# Fitting a minibinder to an anti-sigma factor antagonist

A phenylalanine stands out at our site, a lone aromatic ring among aliphatic, small polar and positively charged side chains. It belongs to our target, a bacterial anti-sigma factor antagonist.

Here is the target: MKTTFKEEEKNFVMYFEGRLDTAASAEVEKSMAPLYECSGHDIILDCTALEYISSSGLRLFLGLLKAAKPKGSHVYLRNMNEDLRQVFAMTGFINLFEFI

And here is the starting design, a helical minibinder of 93 residues: SKDEKEVEKINKKYMKKVVKLMENPTEGAEEKIRKTLIKLLKALIKRLKKIKDKKERRRLARKYALFPLFLFQDFFTKKERKKLKKKIEKLIN

The predicted pose of the binder on its target:
Amino acid sequence: MKTTFKEEEKNFVMYFEGRLDTAASAEVEKSMAPLYECSGHDIILDCTALEYISSSGLRLFLGLLKAAKPKGSHVYLRNMNEDLRQVFAMTGFINLFEFI
Amino acid sequence: SKDEKEVEKINKKYMKKVVKLMENPTEGAEEKIRKTLIKLLKALIKRLKKIKDKKERRRLARKYALFPLFLFQDFFTKKERKKLKKKIEKLIN
């Protein structure tokens, strides 16, 4: 599981490559720290190379969403594949996030 | 289909509670999520057993029961996962 952080003009972007499972969650949580300094930016979670997400990974995305709301930052899930979008639809998480 | 709509209704009922508990991680939330997921899977298994069409039962069992078991596997003990998996596989096989 690999993450890459990039600051763009109006957005913080994090790229997720591989499997965001329970074993990877602690390291990914640490790598997400810059996203929490999000005031003045929106957040893009780029899922182009994301193959799998566990419930632990979903908690990380929910935690970020909860932290971003009072700061006025929107959280977008970008390029999530159809299998993973179905996960979010079946769990009801699709209604909490914006997909691009 | 009528079967899928009823299965989806069961799934939505319990998943709303799971999502709320995950959004507000209070003391005891892990155990409440576990209990809710066990109730969900038991209700789904009971409803899926009534489906006469084996093809439809297999499809819905994979989509609504087997898949959430793997997605939320960290909330269950290894023993619970094995037990629930066996029950769900009987609906598929």

Every structure and outcome we discuss reflects how a predictive model sees the interface, and none comes from an experiment. The starting design cannot be placed reliably on the target. Each trial mutates the best design so far, which we call the reference.

## The first helix and the target's Ile53 loop

Trial 1 puts asparagine in place of Met15 and methionine in place of Glu23, both in the binder's first helix, with no dependable earlier contacts to compare. Predicted binding stays about the same, so we keep the starting design. Asn15 rests on the target's Thr91, while Met23 meets Leu62 and Leu96 and makes a backbone hydrogen bond to Lys66, all without evident benefit.

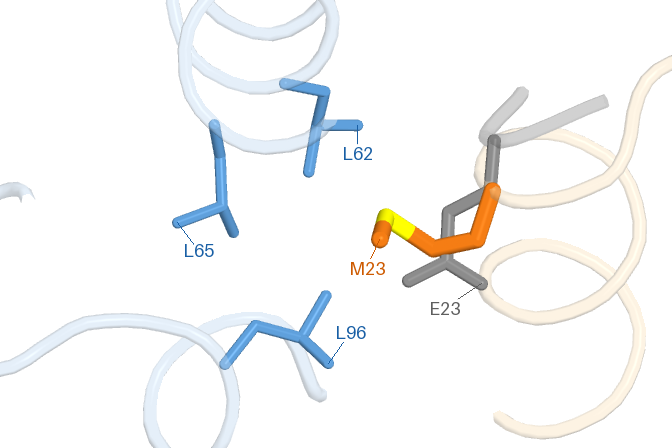
Methionine (orange) in place of binder Glu23 (gray), with target Leu62, Leu65 and Leu96 in blue. Throughout, dashed lines are the polar contacts of just the one model drawn; the text follows the consensus of the predictions, so the two can differ.

Trial 2 tries aspartate in place of Glu30, in the binder's second helix, and glutamine in place of Leu71, in its third. Neither old residue has a reliable partner. The design is predicted to bind better and becomes the reference. Asp30 forms a salt bridge with the target's Arg59, and Gln71 hydrogen bonds to the Ile53 backbone while touching Val87. Either polar pairing could help fix the binder's orientation.

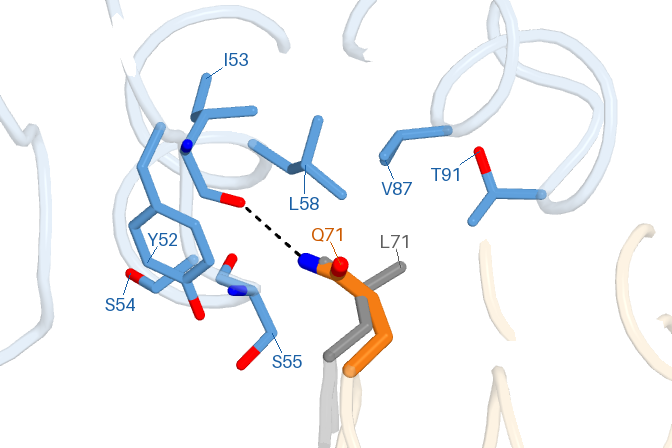
Glutamine in place of binder Leu71, near target Ile53, Ser55 and Val87.

## Around the target's Met90 and Phe93

In trial 3, the third helix gets tyrosine in place of Phe67, which lies against the target's Val87 and Met90, and glycine in place of Asp74, which hydrogen bonds to its Thr22. Predicted binding is far worse, and the binder no longer settles into place. The added hydroxyl may suit that greasy patch poorly, while glycine loses the hydrogen bond and may loosen the helix.

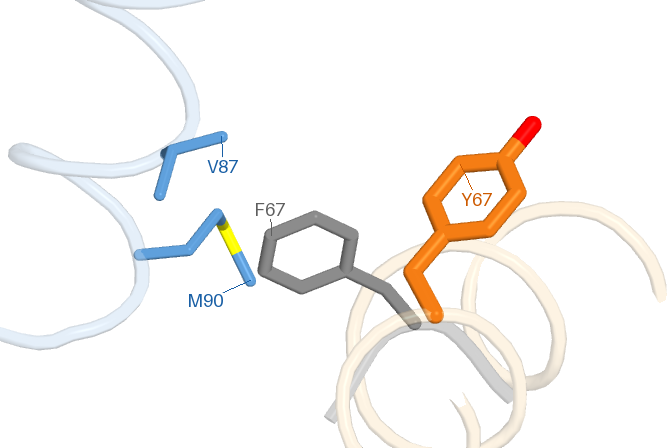
Tyrosine in place of binder Phe67, overlaid on the earlier pose beside target Val87 and Met90.

Trial 4 has isoleucine in place of Val19, which touches the target's Phe93, and methionine in place of Glu23, which touches Leu62 and has a backbone hydrogen bond to Lys66. This pair is predicted to bind better, and we carry both forward. Ile19 spans the target's Gly92, Phe93 and Leu96, and Met23 keeps the old contacts while adding packing against Lys66. Fuller coverage of nonpolar surface probably helps.

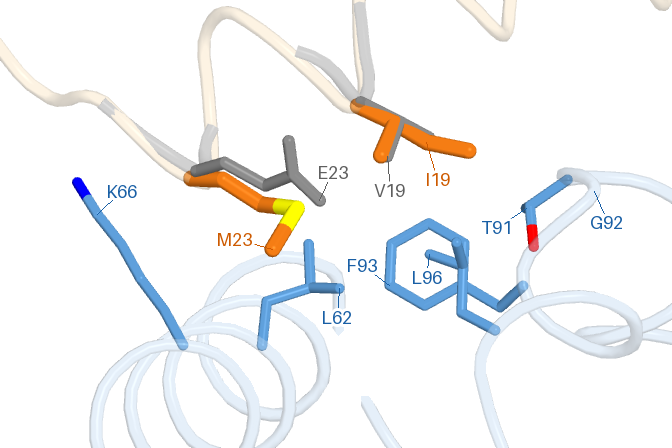
Isoleucine and methionine in place of binder Val19 and Glu23, near target Leu62, Lys66, Phe93 and Leu96.

For trial 5, we have threonine in place of Tyr64, which leans on the target's Met90, and alanine in place of Phe72, which covers Ser55 and Thr91. The variant is predicted to bind far worse. Its placement becomes uncertain, plausibly because small side chains cannot fill the space the rings leave.

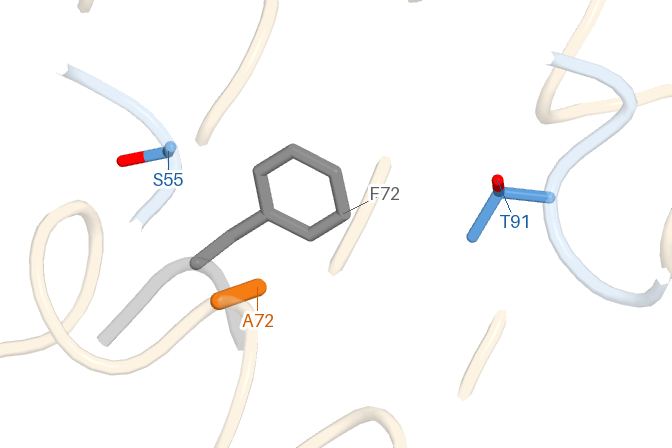
Alanine in place of binder Phe72, beside target Ser55 and Thr91.

Trial 6 brings leucine in place of Met22, which nestles among the target's Leu58, Arg59, Leu62 and Phe93, and tyrosine in place of Phe75, which touches Ser55. The prediction is for much worse binding. Tyr75 keeps Ser55 and adds a hydrogen bond to Arg59, but Leu22 loses Leu58. Branched leucine may fit less comfortably than flexible methionine, and a new hydrogen bond guarantees nothing.

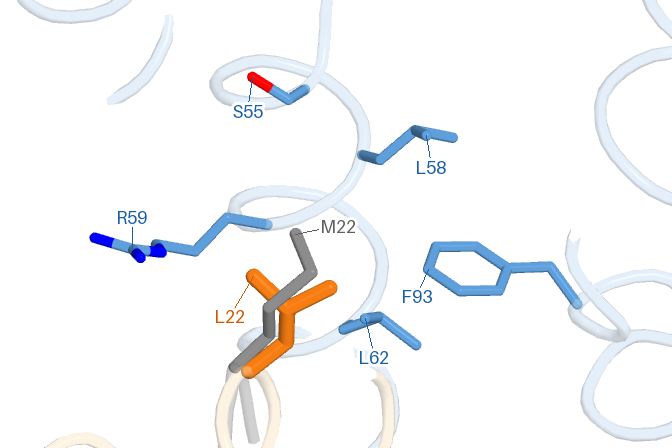
Leucine in place of binder Met22, among target Leu58, Arg59, Leu62 and Phe93.

Trial 7 puts isoleucine in place of that same Met22, and valine in place of Lys63, which lies along the target's Met90. Modelled binding is far worse, with no trustworthy arrangement to inspect. Both new side chains branch close to the backbone, which may cost reach and helix stability.

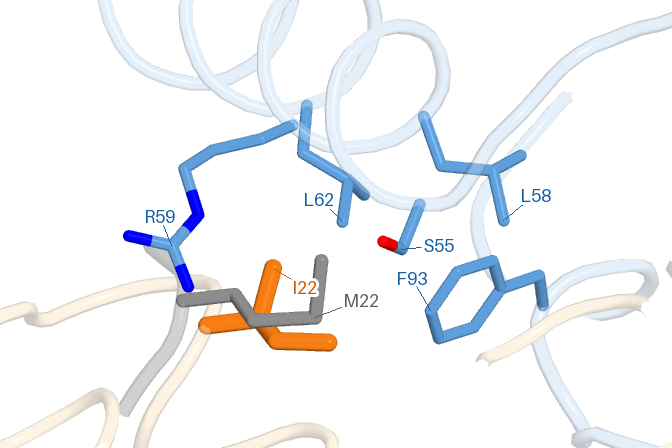
Isoleucine in place of binder Met22, among target Leu58, Arg59, Leu62 and Phe93.

In trial 8, valine stands in place of Ile19, which covers the target's Gly92, Phe93 and Leu96, and glycine in place of Asp30, the partner of Arg59. This design is expected to bind far worse. Val19 reaches only Phe93 and the salt bridge disappears, so either loss could be responsible.

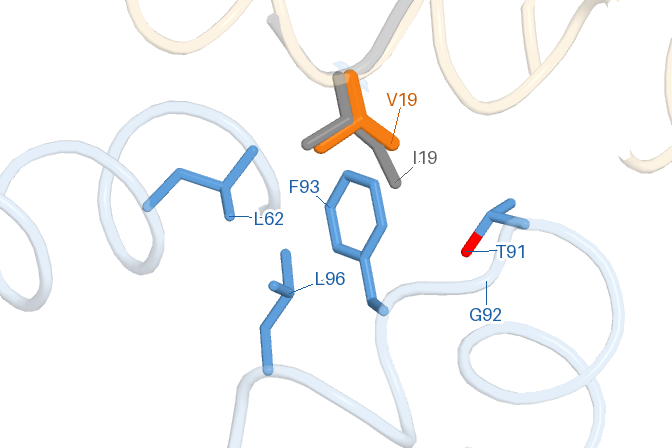
Valine in place of binder Ile19, facing target Gly92, Phe93 and Leu96.

## The rim near the target's Thr91, and beyond

Trial 9 places proline in place of Glu27, in a binder loop, and histidine in place of Pro68, in the third helix. Neither old residue holds steadily to the target. Predicted binding is better, giving us a new reference. His68 only grazes the target's Met90 and Thr91, and Pro27 has no lasting contact. The binder's Met22 even loses Arg59 and Phe93, and its Asn24 loses a hydrogen bond to Lys66. Contacts don't explain the gain; perhaps proline suits the loop better than the helix.

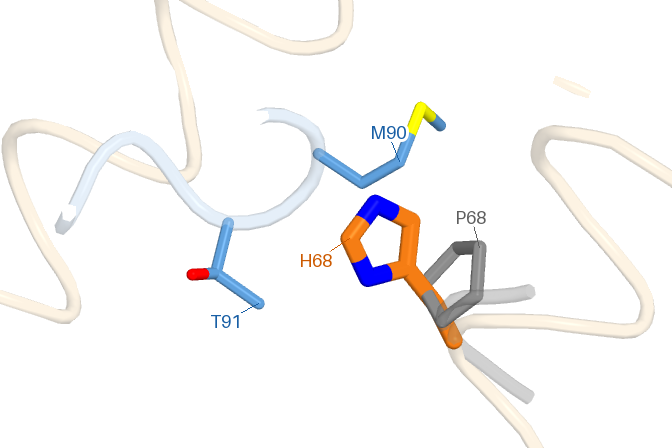
Histidine in place of binder Pro68, near target Met90 and Thr91.

Trial 10 uses leucine in place of Met15, which touches the target's Thr91, and isoleucine in place of Val18, which has no regular partner there. The result is predicted to bind far worse. Leu15 still touches Thr91, and the binder's Met22 regains Arg59, so the contacts leave this drop unexplained.

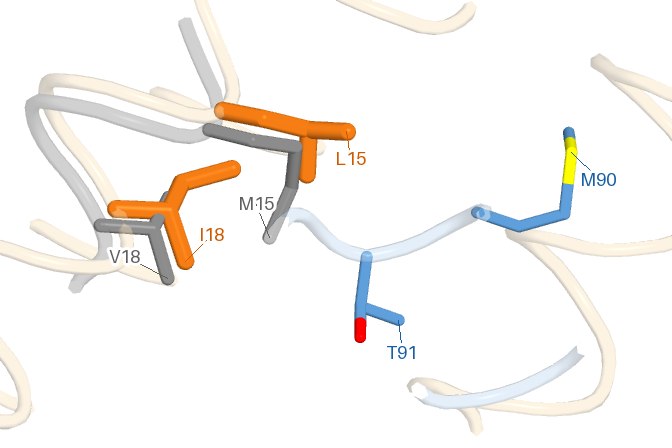
Leucine and isoleucine in place of binder Met15 and Val18, with target Met90 and Thr91.

Trial 11 repeats isoleucine in place of Val18, now with leucine in place of Met22, which currently touches only the target's Leu62. Binding is predicted to be worse. Ile18 stays off the target, and Leu22 adds Phe93. The cost might lie in side-chain shape or the binder's own packing.

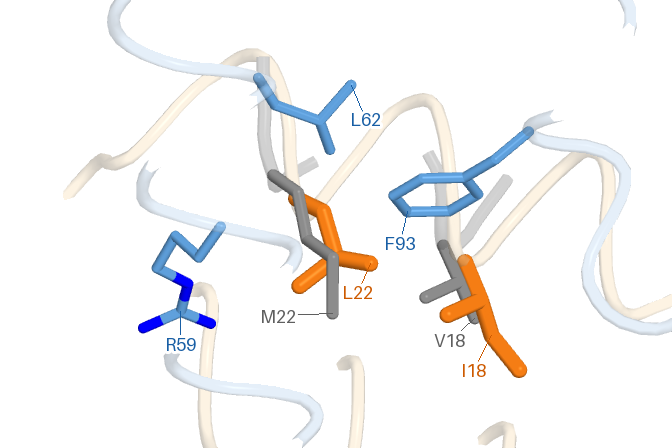
Leucine and isoleucine in place of binder Met22 and Val18, with target Arg59, Leu62 and Phe93.

Trial 12 puts glutamate in place of both Lys5 and Lys87, in the binder's first and fourth helices, neither in steady contact with the target. The design is predicted to bind better, and both mutations stay. The glutamates have no lasting contacts either. Reducing positive charge may help this lysine-rich binder approach a site bearing Arg59 and Lys66.

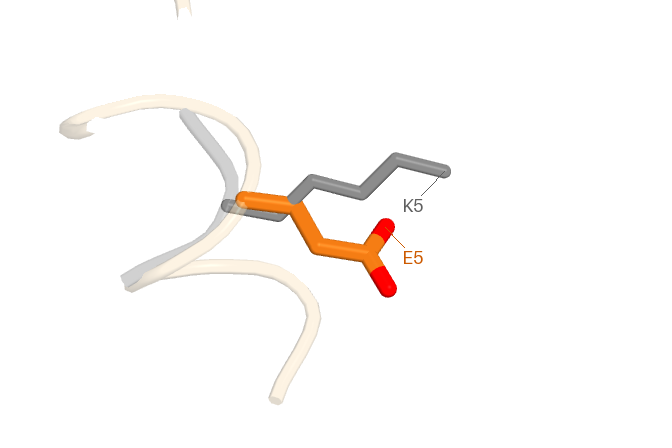
Glutamate in place of binder Lys5, with no target residue near enough to show.

## From the target's Lys66 across to Ser55

In trial 13, we see serine in place of Ile19, on the target's Phe93 patch, and tryptophan in place of Asn24, a loop residue that brushes its Lys66. Predicted binding becomes far worse. Trp24 lies against Lys66, and the binder's Met22 and Met23 pick up Arg59 and Leu65, respectively. But Ser19 retains only Phe93, and Met23 loses its backbone hydrogen bond. Those losses probably outweigh the added packing.

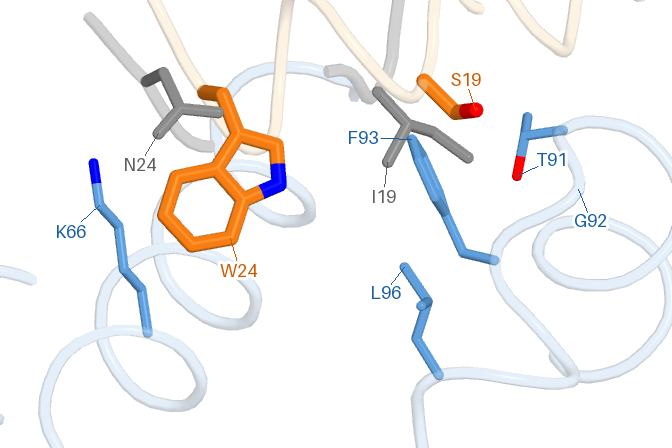
Serine and tryptophan in place of binder Ile19 and Asn24, with target Lys66, Phe93 and Leu96.

Trial 14 has serine in place of Met15, which touches the target's Thr91, and tyrosine in place of Phe72, which covers Ser55 and Thr91. This variant is predicted to bind better and takes over as the reference. Tyr72 keeps the ring's contacts, Ser15 just skims Met90 and Thr91, and the binder's Met22 trades Leu62 for Arg59. A hydroxyl may suit the ring's polar neighbours, though we cannot separate the two mutations.

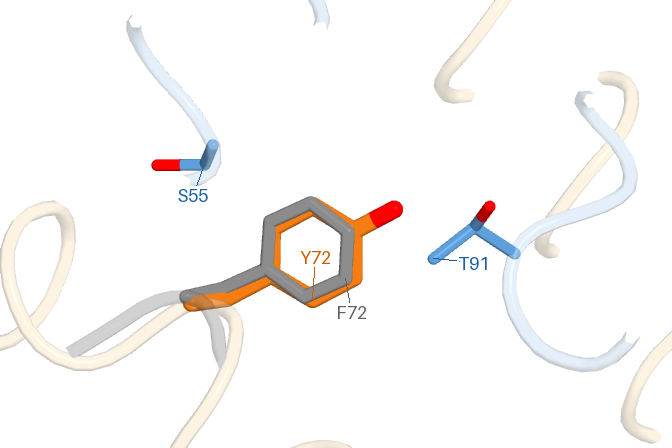
Tyrosine in place of binder Phe72, beside target Ser55 and Thr91.

Trial 15 tries asparagine in place of Asp30, paired with the target's Arg59, and aspartate in place of Gln71, bonded to its Ile53 backbone. Computed binding is far worse. The salt bridge becomes a hydrogen bond, and Asp71 makes a backbone hydrogen bond to Ser55 instead of holding Ile53. Elsewhere, the binder's Met22 regains Leu62 and its Phe67 loses Thr91. Position 30 may need its charge, and position 71 the longer, hydrogen-donating amide.

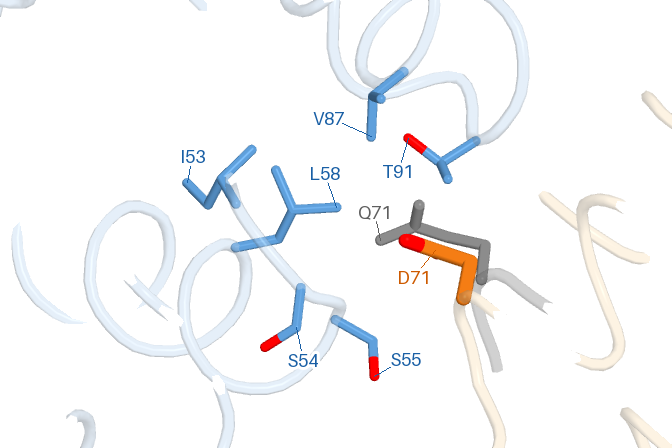
Aspartate in place of binder Gln71, near target Ile53, Ser54 and Ser55.

## The first helix against the target's Phe93 patch

Trial 16 puts phenylalanine in place of Ile19, over the target's Gly92, Phe93 and Leu96, and tyrosine in place of Asp30, opposite Arg59. The design is predicted to bind far worse and has no dependable placement. The ring at 19 may crowd the patch, and tyrosine cannot supply the salt bridge.

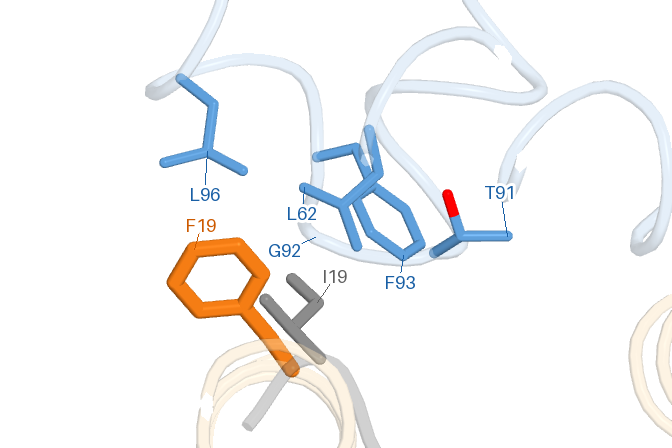
Phenylalanine in place of binder Ile19, facing target Gly92, Phe93 and Leu96.

Trial 17 combines phenylalanine in place of Asn11, which hydrogen bonds to the target's Met90 backbone, with valine in place of Ile19 on the Phe93 patch. Much worse binding is predicted. Phe11 lies against Met90 and Thr91, the binder's His68 now bonds to that backbone, and Val19 loses Leu96. The new contacts apparently cannot make up for the old.

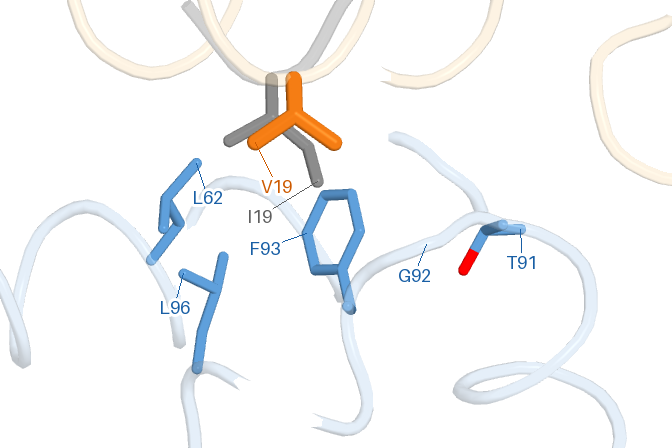
Valine in place of binder Ile19, near target Thr91, Gly92, Phe93 and Leu96.

Trial 18 pairs valine in place of Ile19, on that same patch, with leucine in place of Met22, which touches the target's Arg59 and Phe93. Predicted binding comes out worse. Val19 gives up Gly92 and Leu96, and Leu22 exchanges Arg59 for Leu62. Even conservative mutations seem to disturb the fit here.

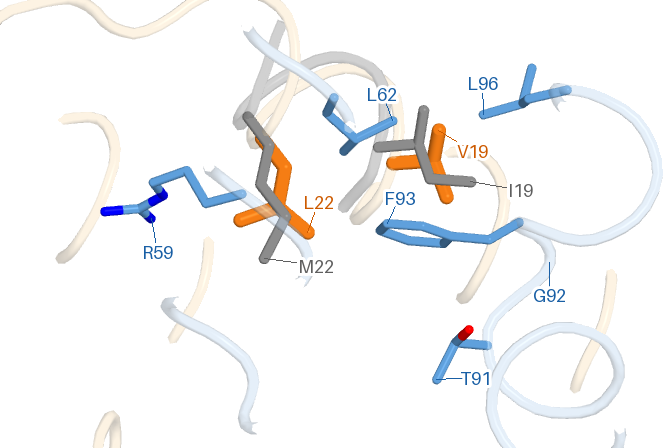
Valine and leucine in place of binder Ile19 and Met22, with target Arg59, Leu62, Phe93 and Leu96.

## The whole interface

The best design is the one from trial 14, predicted to bind far better than the start, with a confidently modelled interface.

Its sequence is: SKDEEEVEKINKKYSKKVIKLMMNPTPGADEKIRKTLIKLLKALIKRLKKIKDKKERRRLARKYALFHLFQYQDFFTKKERKKLKKEIEKLIN

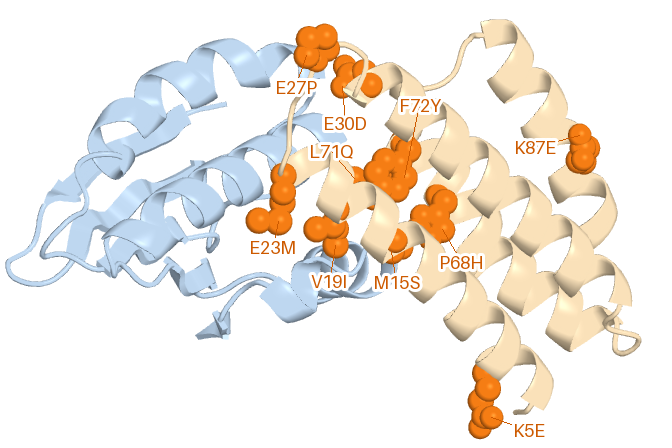
The final complex, with the target pale blue, the binder pale orange and side chains that differ from the start as orange spheres.

So what does this target want? Since mutations come in pairs, our reading of each position is an inference. On the binder's first helix, the predictions favor isoleucine at 19 over the target's Gly92, Phe93 and Leu96, with flexible methionines at 22, against Arg59 and Phe93, and at 23, against Leu62 and Lys66. On the third helix, they favor long Lys63 and aromatic rings at 64, 67 and 72, covering the target's Met90, Val87, Thr91 and Ser55.

Around this packing, they favor well-matched polar groups: the binder's Asp30 for the target's Arg59, Asp74 for Thr22, and the amides of Asn11 and Gln71 for the backbones of Met90 and Ile53. Less positive charge away from the interface and a third helix free of proline may also help.

The predictions discourage shrinking or enlarging the binder's Ile19, branching at 22, removing the charge at 30 and stripping rings from the third helix. An extra contact, by itself, is a poor guide to better predicted binding.